Mutations in a minibinder against a bacterial association-domain protein

An arginine on a strand, flanked by proline-rich loops and lying across from a short helix, marks the binding site on the target, a bacterial protein containing a calcium/calmodulin-dependent protein kinase II association domain. The binder is a 78-residue helical design. All structures and effects on binding are computed, not measured, and may be mistaken.

Target sequence: MSARSASLSIVFVLSTVLSACATTTTDDNVAKEQVAAATRAWIDAMSSHNQEQVLALYDPEAVLWGTTSPTIRDNPESVREYFNFLRTAPPYYKGILGEQRIRVHDDMAINTGTYTFVGPAVDAAGKPVSRPARFSFVYRYRNGRWLIVDHHSSAVPAPAAPTK

Starting binder sequence: NNLEGMTDEELFENMMRAYLANTEEVRRKYEEKMRAAGGDGGARAALLKEFAEDLKDNFKFYMQLYQMDLARLRAMQQ

Predicted structure:
């Protein structure tokens, strides 16, 4: 192999690396948009009370620790059970998506953020009670889709008592 | 947030009112399904089982929400 052949190989490798970097940057922005869309799909499915549509967003190996669950749910049957309440949720029960921080690394992504659940309880004036919560959604890209592989949700701590 | 200024008793009463109203809607849902099944004994038995399951899951959900809301309310009262 001549020195000229080695020089051409180096140039070709650099061109390939630059193309891969550009493709990776474009893919990250697209992936962030797709993960945001997957999170919106979760809110929409949950807010439409469509249990099967919610479950379809979870990977079969997903682990869920839902806002109201005292225990970890680490199998499809247990995850399904957590969402059984959707079968009877009142029409006004919904989630409202708040802040999001999306990080993407290869075929994995993490969306850390907030949502607020509205209802089903109502206050004395008949207005649905708002319950702010914090989430982490971990996604894995599989078969052209971002599926939830881990979901943790917890209530936002109460604010300090009002100063009187 | 709608909890500020409520007493523990008011929270319980409001949650119970919401739970009972929703339980009535579940009952109406199954009344309609039962009428549609007519005299089909097998379909009626399946509907009674589903009704019992929905009642159990609905109660569990409201109780879990009550416990969460109560904990939040008490933290605000400190």

Mutations are always in the binder. Each trial modifies the running best, initially the starting design, and is compared with it.

Trial 1. E53Y replaces a helix 2 glutamate that only grazes target R87. The variant is expected to be a much weaker binder and is dropped. It has no reliably modelled pose, and the glutamate's marginal contact does not explain so large an effect.

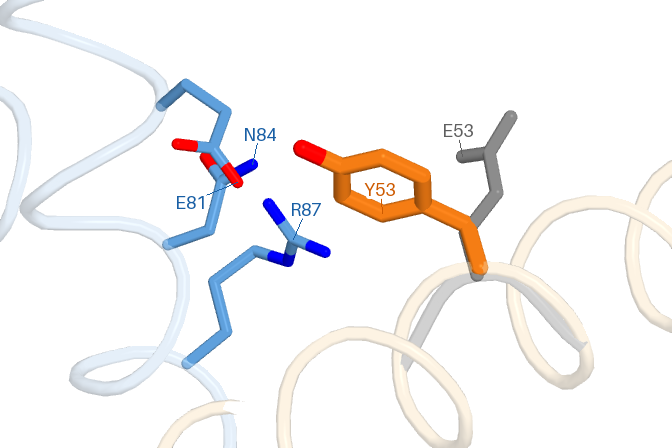
E53Y overlaid on the earlier design's pose near target E81, N84 and R87, with the old side chain gray, the new one orange and target residues blue. These views use one predicted model apiece and draw its polar contacts as dashes; the text follows the consensus of the predictions, so the two can differ.

Trial 2. D69Y changes the helix 2 aspartate that rests against target R131 and forms a salt bridge with it. Predicted affinity is far lower, so aspartate stays. The tyrosine packs against target A121 and R131 and hydrogen-bonds to the arginine, but binder N2 and K29 lose hydrogen bonds elsewhere. A bulky neutral ring is probably a poor substitute for a compact charge partner.

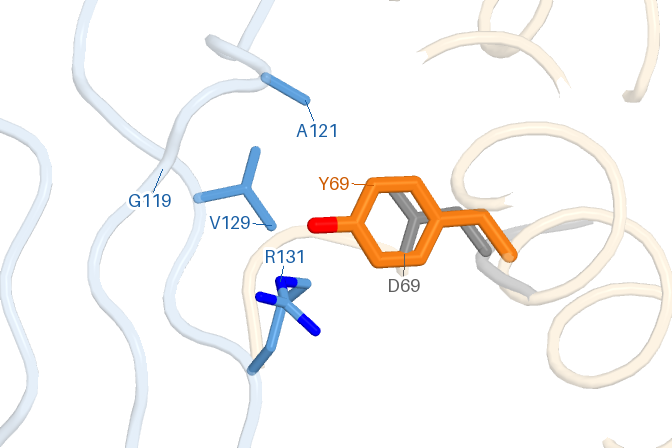
D69Y with target A121, V129 and R131.

Trial 3. N22A, F61A, L65M and M76K are made together. In helix 1, N22 hydrogen-bonds to the backbone of target T88. In helix 2, F61 lies against target F85, Y93 and P120, L65 against P120 and R131, and M76 against P159. The combination underperforms badly in silico and is discarded. No dependable pose emerges. Removing the phenylalanine ring from its hydrophobic patch is a plausible cause, though any of the mutations could contribute.

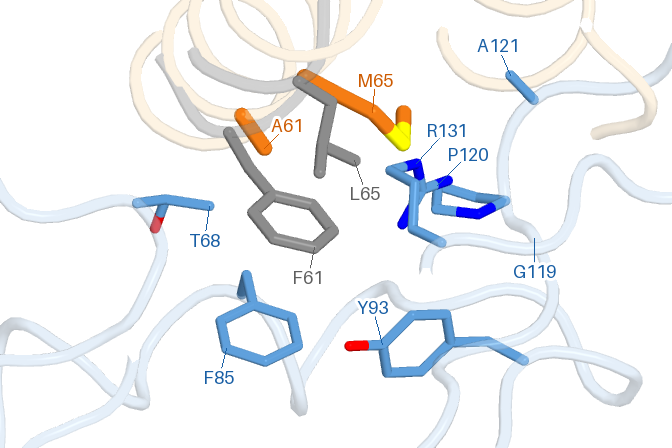
F61A and L65M overlaid on the earlier design's pose, with target F85, Y93, P120 and R131.

Trial 4. E25R replaces a helix 1 glutamate that has no persistent target contact. The mutation is expected to help, and the variant becomes the running best. The arginine hydrogen-bonds to the backbone of target T88 and A89 and packs against P91, while binder N2 loses its bond to target D123. The likely advantage is a long side chain that can donate hydrogen bonds to backbone carbonyls, which glutamate cannot do.

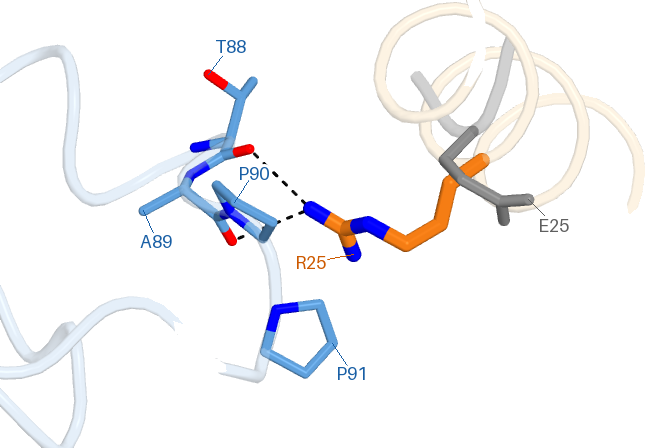
E25R with target T88, A89, P90 and P91.

Trial 5. A18S adds a hydroxyl to a helix 1 alanine that touches target V122. Predicted affinity is essentially unchanged, and the mutation is not kept. The serine contacts target A121 and hydrogen-bonds to the V122 backbone, and binder R17 gains a bond to the target's D123 backbone. These bonds may only repay the cost of taking polar groups out of water.

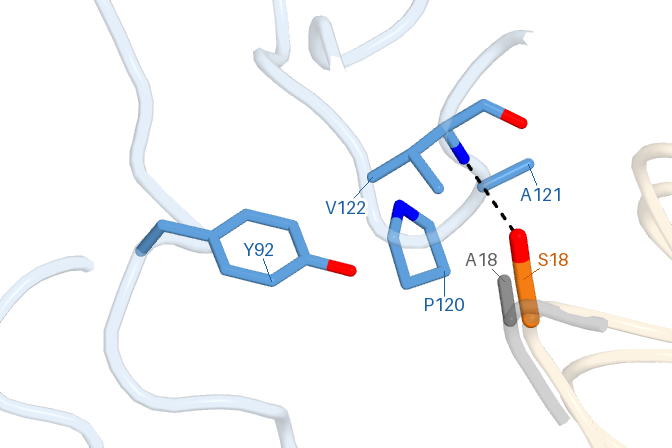
A18S with target P120, A121 and V122.

Trial 6. R17K, R25I, Y62M and D69E are combined. R17 brushes target D123 and A124, R25 binds the T88 and A89 backbone and touches P91, Y62 rests on P120, and D69 pairs with R131. The result is a far poorer predicted binder and is set aside. K17 remains peripheral and M62 still meets target P120, but I25 offers only packing against P90, and E69 hardly reaches R131. Binder K29, F61 and R72 also lose contacts, while N14 gains one. Losing the backbone bonds at position 25 and the salt bridge at 69 could account for the decline, although neither is isolated here.

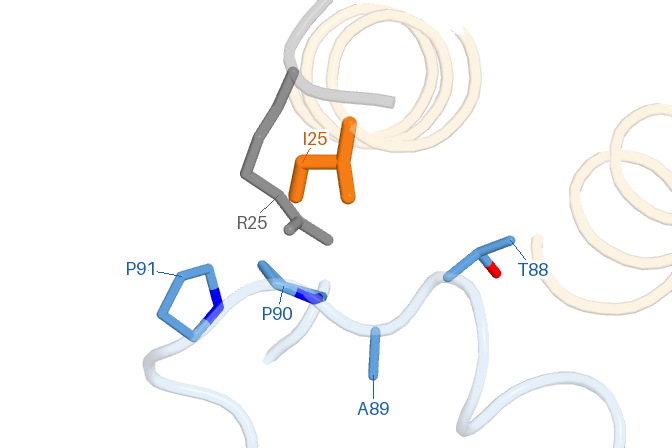
R25I with target T88, A89, P90 and P91.

Trial 7. N1D alters the binder's first residue, which lightly touches target S130 and P132. The variant performs about equally in silico, and the running best stands. The aspartate just skims target P159, suggesting a loose terminus that contributes little.

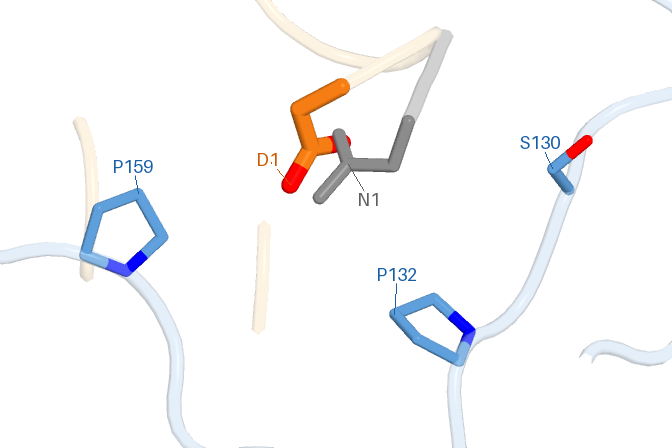
N1D with target S130, P132 and P159.

Trial 8. K29L removes a helix 1 lysine that hydrogen-bonds to the backbone of target R87. This is expected neither to help nor to hurt, and is not adopted. The leucine makes no lasting contact, so the lysine's bond appears dispensable, perhaps because water can replace it.

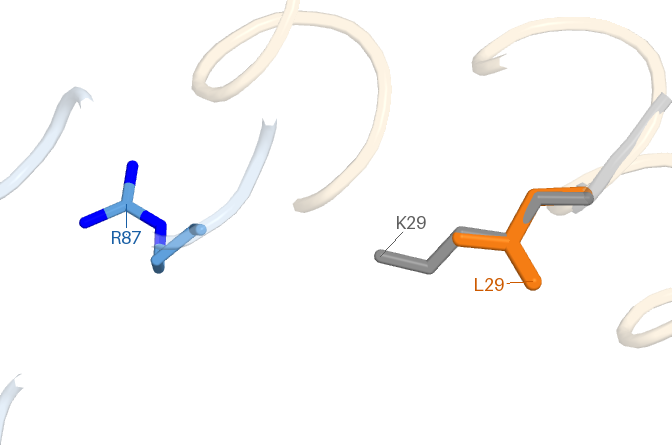
K29L with target R87.

Trial 9. F61M substitutes a flexible chain for the ring that sits against target F85, Y93 and P120. The variant is expected to be a weaker binder, so phenylalanine is retained. Methionine reaches F85 and P120 but not Y93, and binder D57 and M68 lose packing against target N84 and T67. A broad, rigid ring probably fills this aromatic and proline surface more completely, in keeping with trial 3.

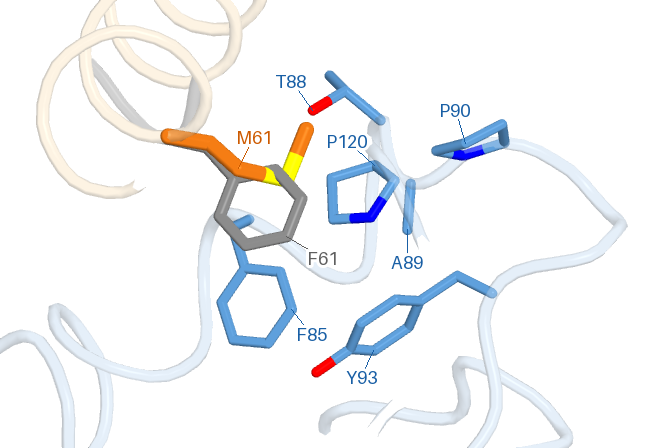
F61M with target F85, Y93 and P120.

Trial 10. N2Q lengthens a residue in the binder's N-terminal loop that lies against target V129. Predicted affinity stays about level, and the running best is unchanged. Glutamine keeps that contact and adds hydrogen bonds to the backbone of target P128 and S130. Bonds from a mobile terminus may be worth little.

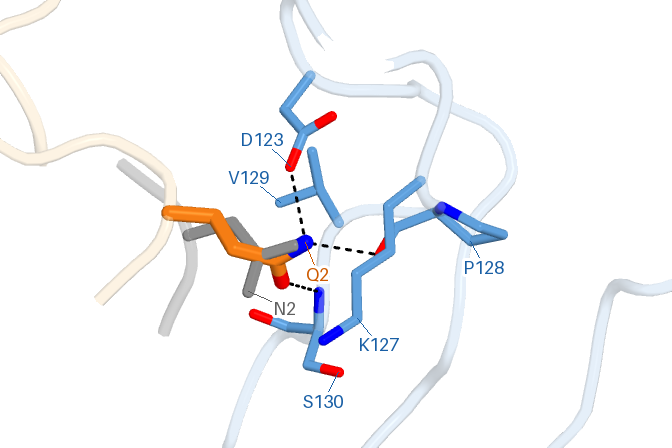
N2Q with target P128, V129 and S130.

Trial 11. L20E puts a charge at a helix 1 position with no regular target contact. The variant is a comparable predicted binder and is not carried forward. The glutamate likewise stays clear of the target, which probably explains the tolerance.

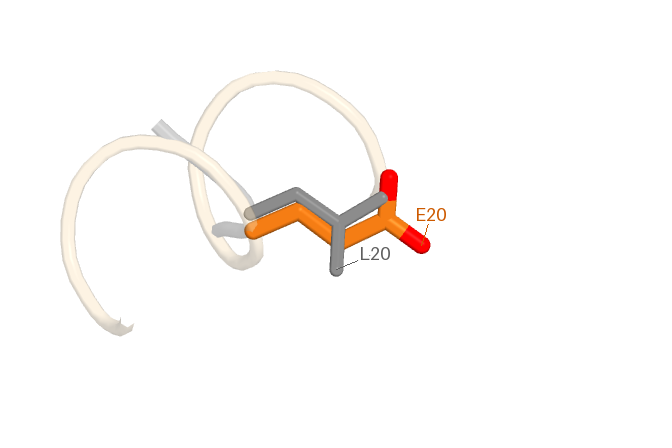
L20E, with no target residue close enough to be drawn.

Trial 12. K29F, D57E, N58L and Q64N are introduced together. K29 bonds to the backbone of target R87. In helix 2, D57 touches target N84 and pairs with R87 while sitting near the like-charged E81, N58 packs against and hydrogen-bonds to T88, and Q64 touches T68. The set is expected to hurt and is rejected. F29 has no stable contact, while E57, L58 and N64 keep their packing against target N84, T88 and T68, respectively. The salt bridge at 57 and the hydrogen bond at 58 disappear. Lost polar contacts along the target helix may matter, but no single mutation can be blamed.

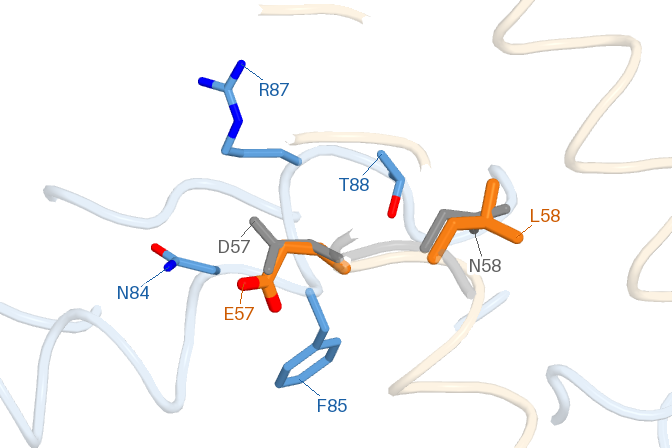
D57E and N58L with target N84, F85, R87 and T88.

Trial 13. N2W, L3V, D57Q and K60H are tested as a group. N2 rests on target V129 and L3 grazes it, while D57 touches N84 and pairs with R87, and K60 pairs with E81. Predicted affinity is much the same, and none of the mutations is kept. W2 packs against target V129 and R131, Q57 packs against N84 and F85, and V3 and H60 make no consistent contact. Binder R17 and A18 gain contacts with target D123 and A121. Both salt bridges are gone, so either they contribute little or the new contacts and relief of repulsion from E81 compensate.

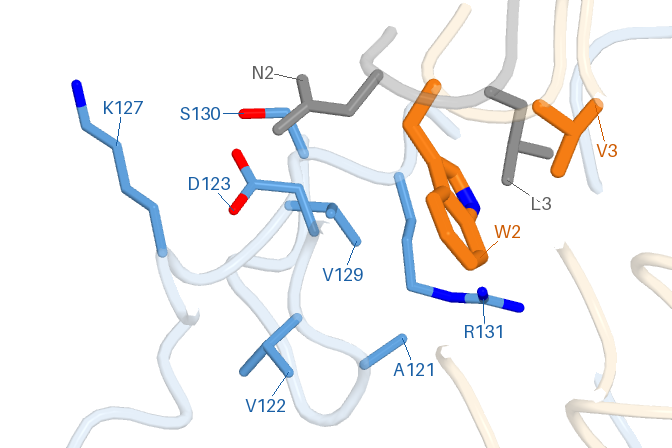
N2W and L3V with target V129, S130 and R131.

Trial 14. N2Q, N14M, A18S and R72F are combined. N2 touches target V129, and in helix 1, N14 touches D123 and A18 touches V122. In helix 2, R72 hydrogen-bonds to the backbone of target V156 and P157 and lies against A158. The variant outperforms the running best in silico and replaces it. M14 spreads across target A121, V122, D123 and V129, and F72 covers P157, A158 and P159. Q2 and S18 bond to the backbone of target S130 and V122, respectively, while binder M68 and D69 gain packing against target A155 and R131. Since N2Q and A18S were each neutral alone, nonpolar coverage by M14, F72 or both is the likelier explanation, though neither is tested separately.

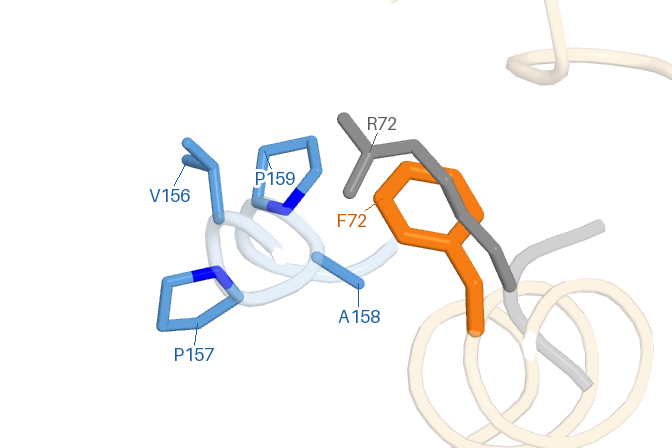
R72F with target V156, P157, A158 and P159.

Trial 15. M14Y, N58T, Y62W and M76F are made together. M14 contacts target A121, V122, D123 and V129, N58 packs against and bonds to T88, Y62 rests on P120, and M76 touches A158. Predicted affinity is lower, and the mutations are dropped. Y14 trades target D123 for a hydrogen bond to R131, T58 keeps only the bond to T88, W62 extends to A121, and F76 shifts to P159. Binder M15, F61 and D69 lose packing against target A121, Y93 and R131, respectively. The larger rings may disturb the fit of their neighbours, but the cause is unresolved.

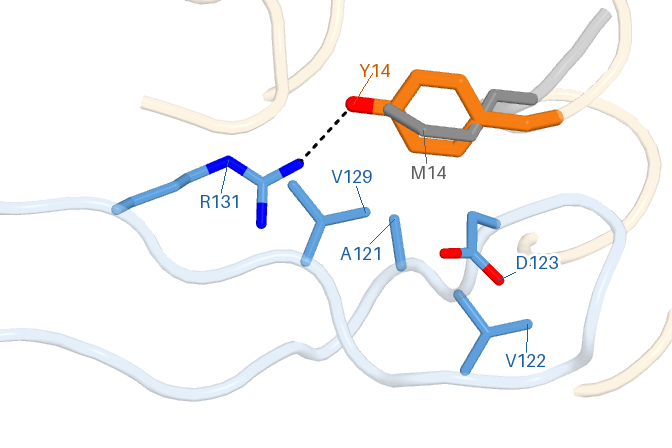
M14Y with target A121, V122, D123, V129 and R131.

The best design overall comes from trial 14 and carries N2Q, N14M, A18S, E25R and R72F. It has a confidently modelled interface and is expected to be a much stronger binder than the starting design.

Final binder sequence: NQLEGMTDEELFEMMMRSYLANTERVRRKYEEKMRAAGGDGGARAALLKEFAEDLKDNFKFYMQLYQMDLAFLRAMQQ

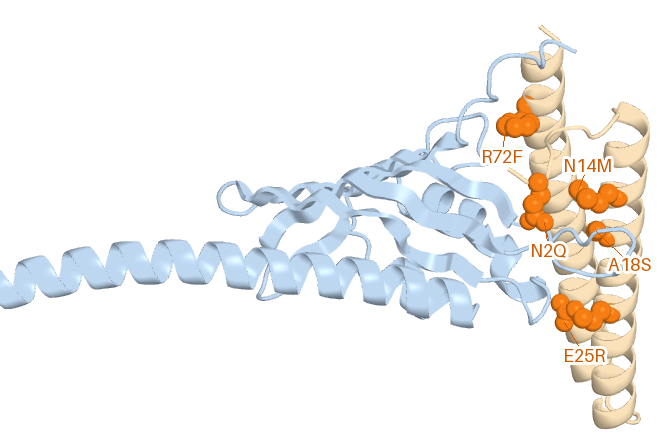
The final complex, with the target pale blue, the binder pale orange and side chains that differ from the start as orange spheres.

For this target, the predictions favor an aromatic ring at binder position 61 against target F85, Y93 and P120, a short carboxylate at 69 facing R131, and arginine at 25 to bind the T88 and A89 backbone. On evidence from combined mutations only, they also favor methionine at 14 against the A121 to V129 loop, phenylalanine at 72 over P157 to P159, and asparagine at 58 beside T88. Binder positions 1, 2, 18, 20 and 29 tolerate the single substitutions tried, and extra hydrogen bonds at 2 and 18 bring no clear predicted gain alone. The predictions argue against giving up the ring at 61, replacing the aspartate at 69, placing tyrosine at 53, or crowding several larger aromatic residues into the interface at once.